# Mutations in a minibinder against a Pieridae fatty-acid binding protein

The target was a cytosolic fatty-acid binding proteins domain-containing protein from Pieridae.

Target sequence: MDFLGKIYKLDRSENFEEFLASLNLPEDKIAQIKIKTSQTLTKEGDNYVLTTILPDGKKEMKFQSGVEFDEKVSPEVTAKTTFTVSGNKVTQKQTFDDGKTINYVREFTADTLKVTLTSSFWDGTAVRYYVAE

Starting minibinder sequence: QKIENLPAKDKEDYLILLLFLQDDDDDDDDITIKVIFKKDGNDVIVTFTIKDKKKKTEISGTIRFTKKEFQTARKLYKFARAIFEQFQ

The two are predicted to dock like this:
Amino acid sequence: MDFLGKIYKLDRSENFEEFLASLNLPEDKIAQIKIKTSQTLTKEGDNYVLTTILPDGKKEMKFQSGVEFDEKVSPEVTAKTTFTVSGNKVTQKQTFDDGKTINYVREFTADTLKVTLTSSFWDGTAVRYYVAE
Amino acid sequence: QKIENLPAKDKEDYLILLLFLQDDDDDDDDITIKVIFKKDGNDVIVTFTIKDKKKKTEISGTIRFTKKEFQTARKLYKFARAIFEQFQ
């Protein structure tokens, strides 16, 4: 698995602002989401760690493939979250207490990471493209 | 101005916007936002005032929600806020 441990830096997005608009976010808040982030996936025995690297820190999610856990999305909002790892494809499903879902499909290559985002409450598809450093 | 005749979805959108503005209004000292929630039987009356000190303008309004409409809008605000913060 040649993609493990590589740092993938956000390059561009498609329809991501439209997804954010579907949440009734004001336009000035949507404009604030332009931070260049990076992601890396590592494996520690049976555990995976997905790390999002931010300008001012990092956020880590530790998971086992196919095992649901409580993901604290904010102090007030928790999702039931399952990651599934199959080869170079990592899916993530967040299920919220009102039944809303957000789905992420991460497809890794040696040079790229493509993240496809869909949800139960928006009929579009957003894509975020990352390039290996 | 009164925004009482809007469809429930439009009232919901307005409350979400007001909540975002209220929680983040300290970023602009030229804009003052006041939002007041008052119970009226089984309804919630939301009164707001937005003052722009530079332009000397003031926009105000009143929105009436049922209790269920208000609770739904607040839940949607919290969800939108959480997802926004997830991508920061």

Every structure and binding effect described here was predicted by computation, not measured.

## Helix 2 and its surroundings

Trial 1 made Phe79Gly in binder helix 2, and the predicted grip on the target loosened relative to the starting design, which remained the incumbent. Phe79 had rested against target Leu23, Phe96, Lys100 and Phe121, whereas glycine only grazed target Val77. Removing the ring probably left this largely hydrophobic patch unfilled.

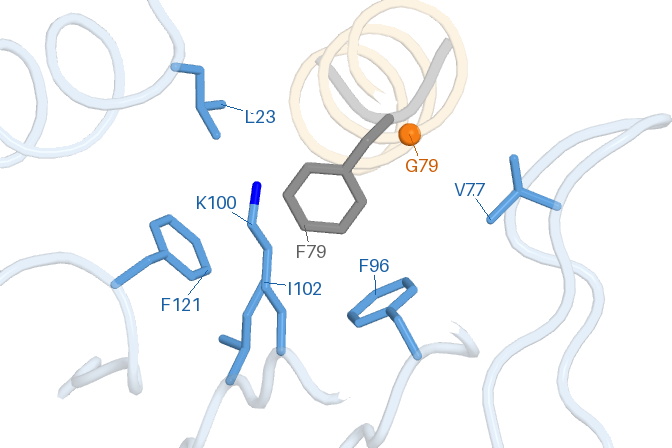
Phe79Gly is shown near target Leu23, Phe96, Lys100 and Phe121, with the old side chain in gray, the new residue in orange and the target residues in blue. Only one of the repeated predictions is pictured each time, with dashes for its possible hydrogen bonds; the text follows the consensus of the predictions, so the two can differ.

Trial 2 evaluated Gln88Tyr at the binder's C-terminus, and the variant was predicted to bind about as strongly as the incumbent. Gln88 had made only glancing contact with target Gln32, Ile33, Ile35 and Leu54. Tyrosine settled against target Ile35, but this packing at the end of the chain apparently added little, and it was not kept.

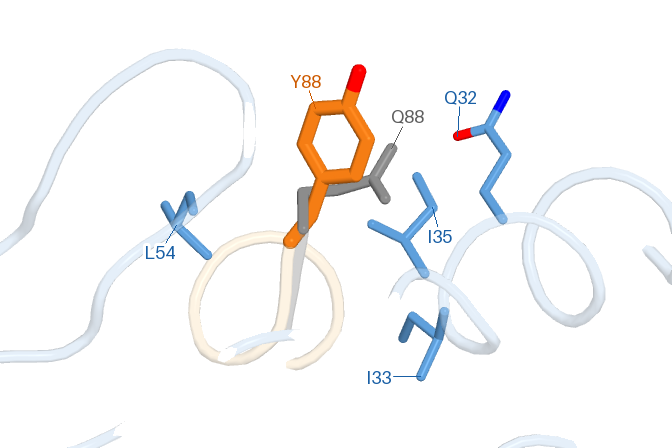
Gln88Tyr is shown with target Gln32, Ile33, Ile35 and Leu54.

Trial 3 combined Ile16Gln in helix 1, Asp24Glu in the following loop, and Lys78Tyr and Phe79Leu in helix 2. The set greatly weakened predicted binding and was discarded. Binder positions 24 and 78 lost their salt bridges to target Lys29 and Glu76, respectively, although Tyr78 still lay against Glu76. Leu79 reached only target Phe96 in the patch that phenylalanine had covered, and position 16 stayed at the margin of the interface. Lost charge pairing and reduced packing could both have contributed, but the trial did not separate them.

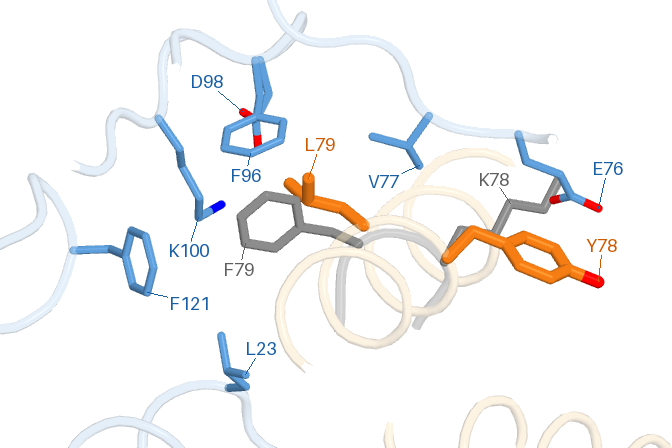
Phe79Leu and Lys78Tyr are shown with target Leu23, Glu76, Phe96, Lys100 and Phe121.

Trial 4 introduced Ile16Leu along with Leu76Phe, Phe79Tyr and Gln86Asp in helix 2. This mutant was expected to bind much as the incumbent did and was not adopted. Binder Leu16 and Phe76 gained packing against target Asn24 and Leu23, respectively, while Tyr79 gave up target Leu23 and hydrogen-bonded to target Asp98. Binder Gln86 had hydrogen-bonded to target Gln94 and Tyr104; aspartate bonded to target Gln92, Gln94 and, through the backbone, Arg106, but sat near the like charge of target Glu71. The binder also shifted, and its Lys78 lost the salt bridge to target Glu76. Gains and losses may have cancelled.

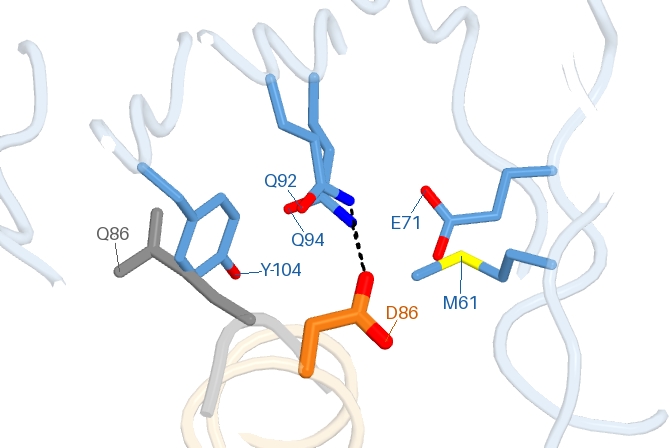
Gln86Asp is shown with target Glu71, Gln92, Gln94 and Tyr104, with the old binder superposed on the new pose.

## Helix 1 and the adjoining loop

With Leu17Gln in trial 5, the binder was predicted to rank above the incumbent, and the mutation was carried forward. Leu17, in helix 1, had leaned on target Pro26, whereas glutamine hydrogen-bonded to the backbone of target Asn24. A polar amide may have suited the accessible backbone of this target loop better than a purely hydrocarbon side chain.

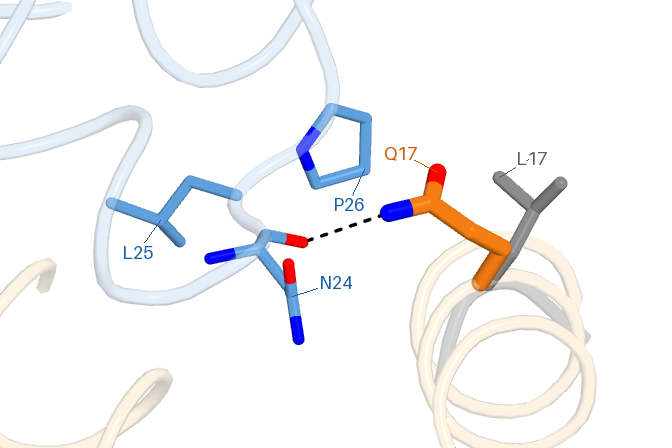
Leu17Gln is shown with target Asn24, Leu25 and Pro26.

Trial 6 made Asp13Lys, one helical turn away. It was computed to be affinity-enhancing, and this variant became the incumbent. Aspartate had hydrogen-bonded to target Asn24, while lysine lay against the same residue. Elsewhere, binder Gln17 gained packing with target Pro26, as did binder Asp24 with target Lys29. The longer side chain or the charge reversal on an acid-rich binder may have helped, although Lys13 formed no salt bridge with the target.

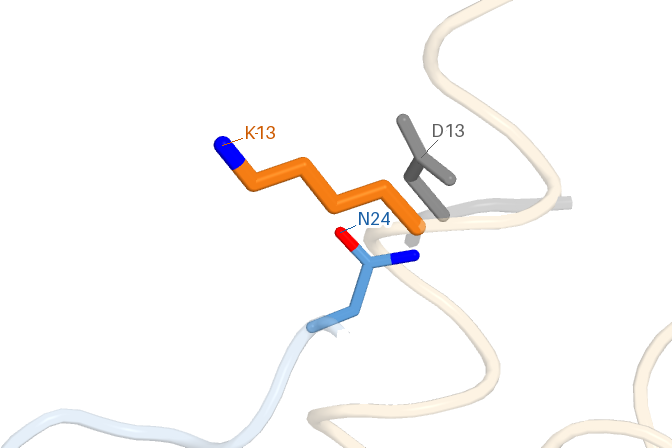
Asp13Lys is shown beside target Asn24.

In trial 7, the loop mutation Asp24Thr neither tightened nor loosened the modelled grip appreciably. Threonine replaced the salt bridge and packing at target Lys29 with a hydrogen bond. Binder Gln17 lost its bond to the target backbone, while binder Arg81 no longer sat near the like charge of target Lys29. A neutral polar partner for that lysine appeared adequate, but Asp24 was retained.

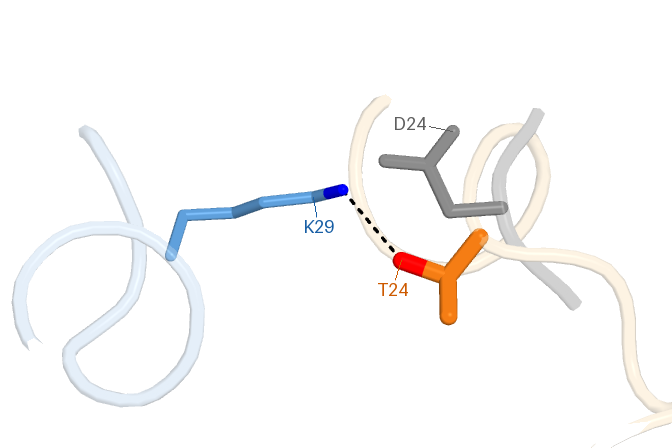
Asp24Thr is shown beside target Lys29.

Trial 8 evaluated Phe20Met in helix 1, giving a binder predicted to be about as strong as the incumbent. Methionine covered target Leu25, Pro26 and Lys29 as phenylalanine had, suggesting that a flexible hydrophobic side chain could stand in for the ring. Binder Leu21 gained contact with target Pro26, and binder Gln17 again lost its hydrogen bond, so that bond did not seem essential. Phe20 stayed.

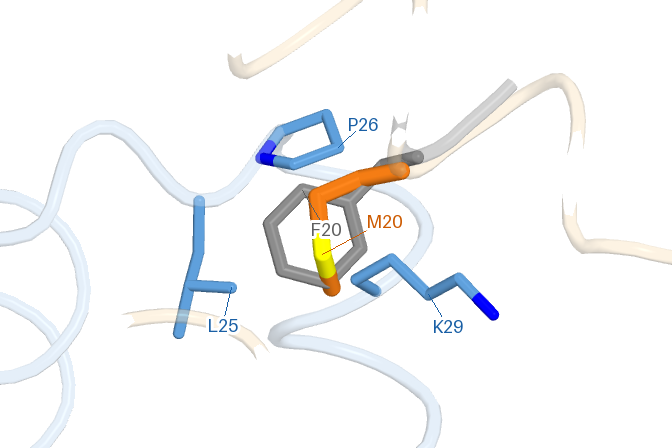
Phe20Met is shown with target Leu25, Pro26 and Lys29.

## The C-terminal end and the neighbouring helix faces

Trial 9 combined Gln17His and Phe20Trp in helix 1 with Ile83Val and Phe84His in helix 2. Together they weakened predicted binding, and none was kept. His17 preserved the contacts of glutamine, but Trp20 lost target Leu25. The shorter Val83 held target Phe19 and Leu23 while losing Phe96 and Ile102. His84 stayed against target Leu25, Lys29 and Ile33, lost Gln32 and added a hydrogen bond to the Lys29 backbone. Thinner hydrophobic packing was a plausible cause, though no single mutation could be blamed.

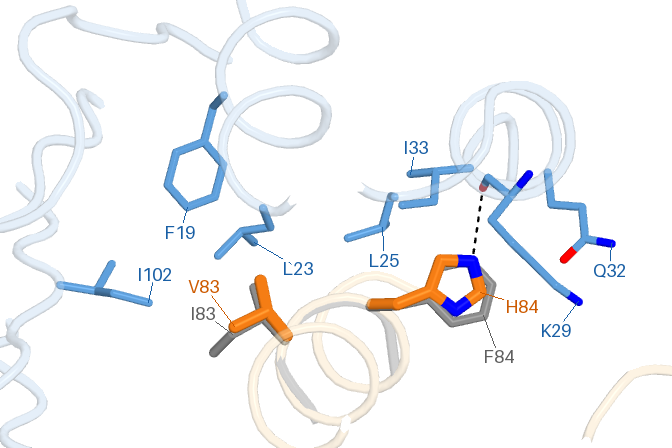
Phe84His and Ile83Val are shown with target Phe19, Leu23, Leu25, Lys29, Ile33 and Ile102.

With Gln88Asn in trial 10, the binder ranked alongside the incumbent in predicted affinity. In the incumbent, Gln88 made a backbone hydrogen bond to target Lys59. Asparagine instead rested on target Ile33 and bonded to the backbone of target Lys34. The terminus seemed able to exchange partners at little cost, and Gln88 was retained.

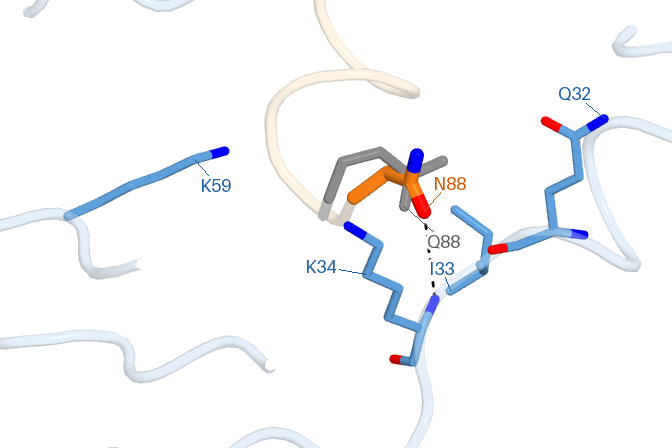
Gln88Asn is shown with target Gln32, Ile33, Lys34 and Lys59.

Trial 11 introduced Tyr14Leu and Leu21Tyr in helix 1, Asp29Ser in the loop, and Phe87Leu in helix 2. The combination was computed to be affinity-enhancing, and all four mutations entered the incumbent. Leu21 had lacked a persistent partner, whereas tyrosine lay across target Pro26, Asp28 and Lys29 and hydrogen-bonded to that aspartate, a dual role suited to a ring bearing a hydroxyl. In the previous incumbent, Phe87 had packed only against target Phe16; leucine also reached target Phe19, Tyr104 and Leu117 and made a backbone hydrogen bond to target Arg128.

Elsewhere, binder Lys75 gained a salt bridge to target Asp97, binder Gln86 a hydrogen bond to target Glu71, and binder Gln88 a backbone hydrogen bond to target Thr37. Binder Gln17 lost its bond to target Asn24, and binder Phe20 its contact with target Lys29. Binder positions 14 and 29 had no lasting target contact before or after, making Tyr21 and Leu87 the likelier contributors, but neither was tested alone.

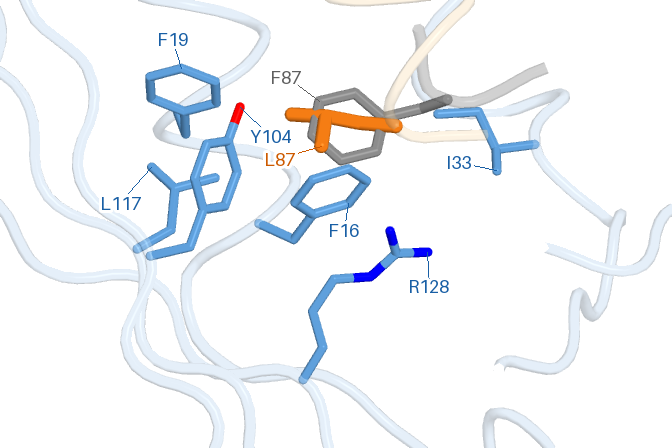
Phe87Leu is shown with target Phe16, Phe19, Tyr104, Leu117 and Arg128.

## The polar rim and the adjacent hydrophobic patch

Trial 12 made Lys13Gln in helix 1, Lys75Arg and Glu85Tyr in helix 2, and Gln88Ser at the terminus. The set was predicted to be affinity-reducing and was dropped. Gln13 still lay against target Asn24 but carried no charge. Arg75 moved the salt bridge from target Asp97 to Asp98 and approached the like charge of target Lys100. Tyr85 lost the faint contact that glutamate had made with target Lys59, Ser88 lacked the backbone bond to target Thr37, and binder Gln86 lost its bond to target Glu71. The missing hydrogen bonds or the lost charge at position 13 may have been responsible.

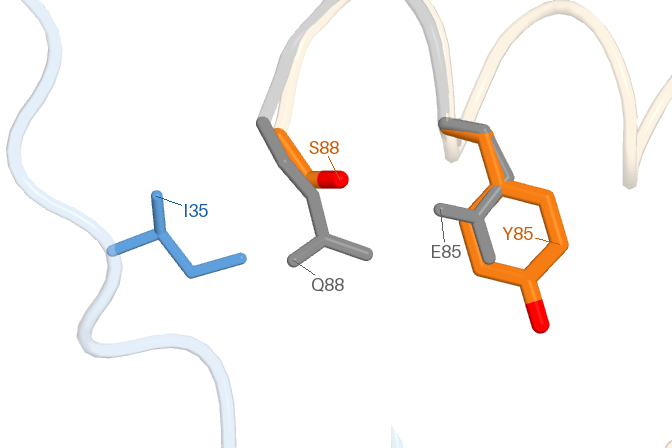
Gln88Ser and Glu85Tyr are shown with target Ile35.

Trial 13 tested Lys75Arg alone, and the predicted grip stayed about the same. Arginine again paired with target Asp98 in place of Asp97 and sat near target Lys100. One salt bridge apparently substituted for the other, suggesting that the decline in trial 12 involved the other mutations. Lys75 was retained.

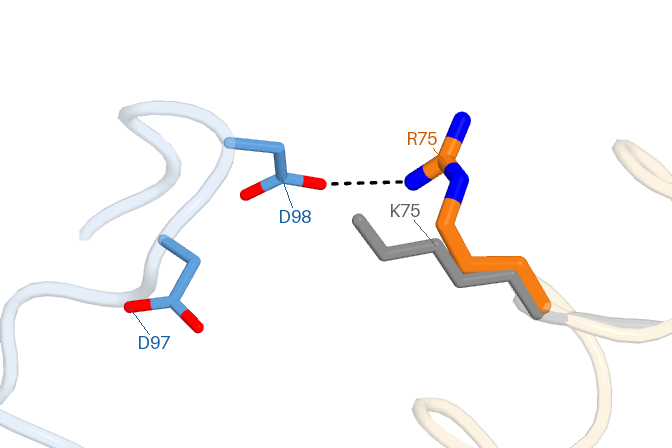
Lys75Arg is shown with target Asp97 and Asp98.

Trial 14 evaluated Lys13Phe in helix 1; the variant was predicted to bind more weakly than the incumbent and was not kept. Both side chains packed against target Asn24, and binder Gln17 even regained its bond to that residue's backbone, so the contacts did not explain the result. Since lysine outperformed both aspartate and phenylalanine, positive charge may have mattered here more than packing.

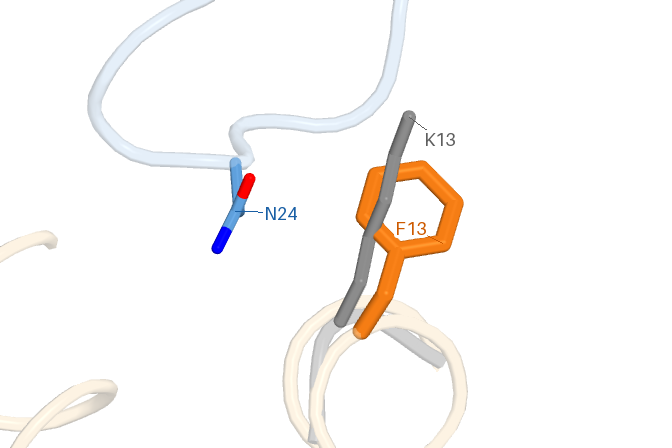
Lys13Phe is shown beside target Asn24.

In trial 15, Asp28Thr in the binder's acidic loop left predicted binding essentially unchanged. Neither side chain maintained contact with the target, which probably accounted for the indifference, and the incumbent stood.

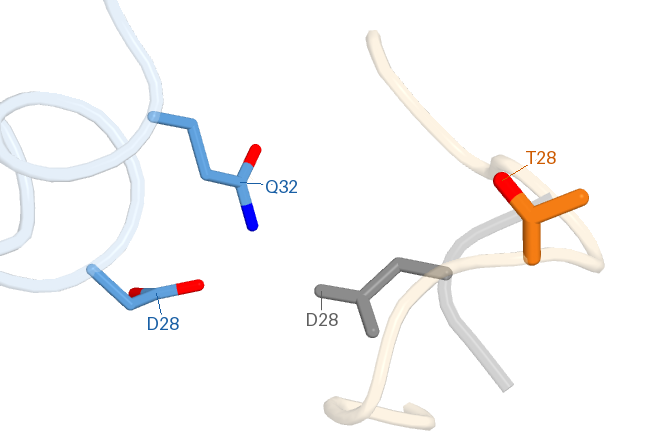
Binder mutation Asp28Thr is shown with the target's own Asp28 and Gln32.

Trial 16 made Phe79Tyr alone in helix 2. The mutant was expected to bind far less avidly than the incumbent and was rejected. Tyrosine kept target Phe96, Lys100 and Phe121 and hydrogen-bonded to target Asp98, but lost target Leu23. The binder shifted, breaking the salt bridges from its Lys75 and Lys78 to target Asp97 and Glu76, and bringing its Asp23 near the like charge of target Glu76. Accommodating the hydroxyl may have pulled the binder out of position. The same mutation had accompanied a shift without net cost in trial 4, where the other mutations or the earlier background may have compensated.

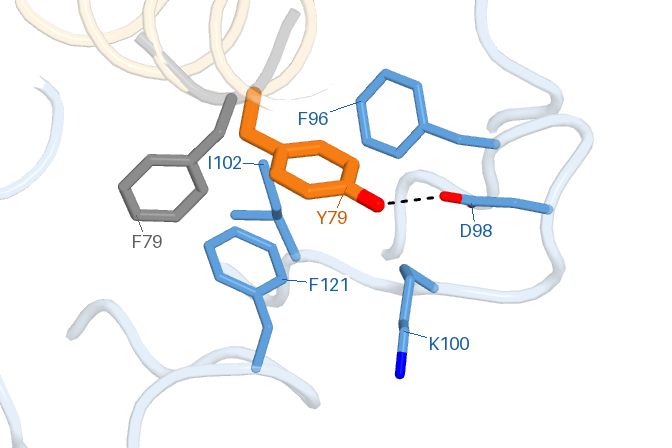
Phe79Tyr is shown with target Phe96, Asp98, Lys100 and Phe121, with the old binder superposed on the new pose.

## The whole interface

The best design came from trial 11 and was predicted to bind far better than the starting design. It carried Asp13Lys, Tyr14Leu, Leu17Gln, Leu21Tyr, Asp29Ser and Phe87Leu.

Final sequence: QKIENLPAKDKEKLLIQLLFYQDDDDDDSDITIKVIFKKDGNDVIVTFTIKDKKKKTEISGTIRFTKKEFQTARKLYKFARAIFEQLQ

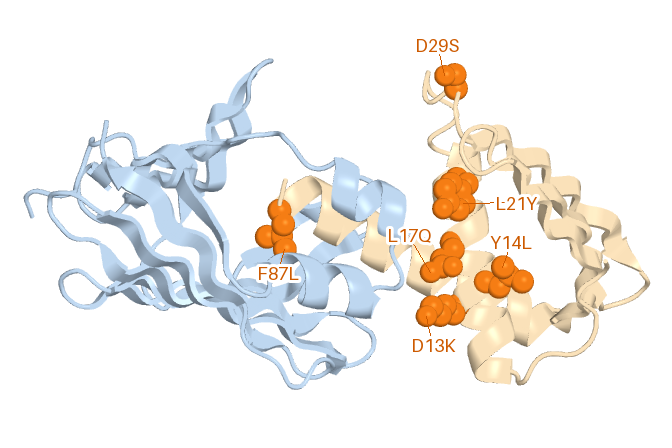
The final complex is shown with the target in pale blue, the binder in pale orange and the side chains that differ from the start as orange spheres.

The predictions favored a hydrophobic face on binder helix 2. The clearest preference was for phenylalanine at position 79, against target Leu23, Phe96, Lys100 and Phe121. Binder Ile83, Phe84 and Leu87 extended this face, although they were varied only in combinations. Around it, the favored design placed positive side chains at positions 75 and 78 opposite target Asp97 and Glu76, and a hydrogen-bonding glutamine at 86.

Along the target segment from Asn24 to Lys29, the predictions favored lysine at binder position 13, glutamine over leucine at 17, phenylalanine or methionine at 20, probably tyrosine at 21, and aspartate or threonine at 24. Single changes at binder positions 28 and 88 offered little. The predictions argued against aspartate or phenylalanine at 13, against removing or hydroxylating the ring at 79, and against combinations that thinned the packing of helix 2 or gave up the surrounding polar contacts without compensation.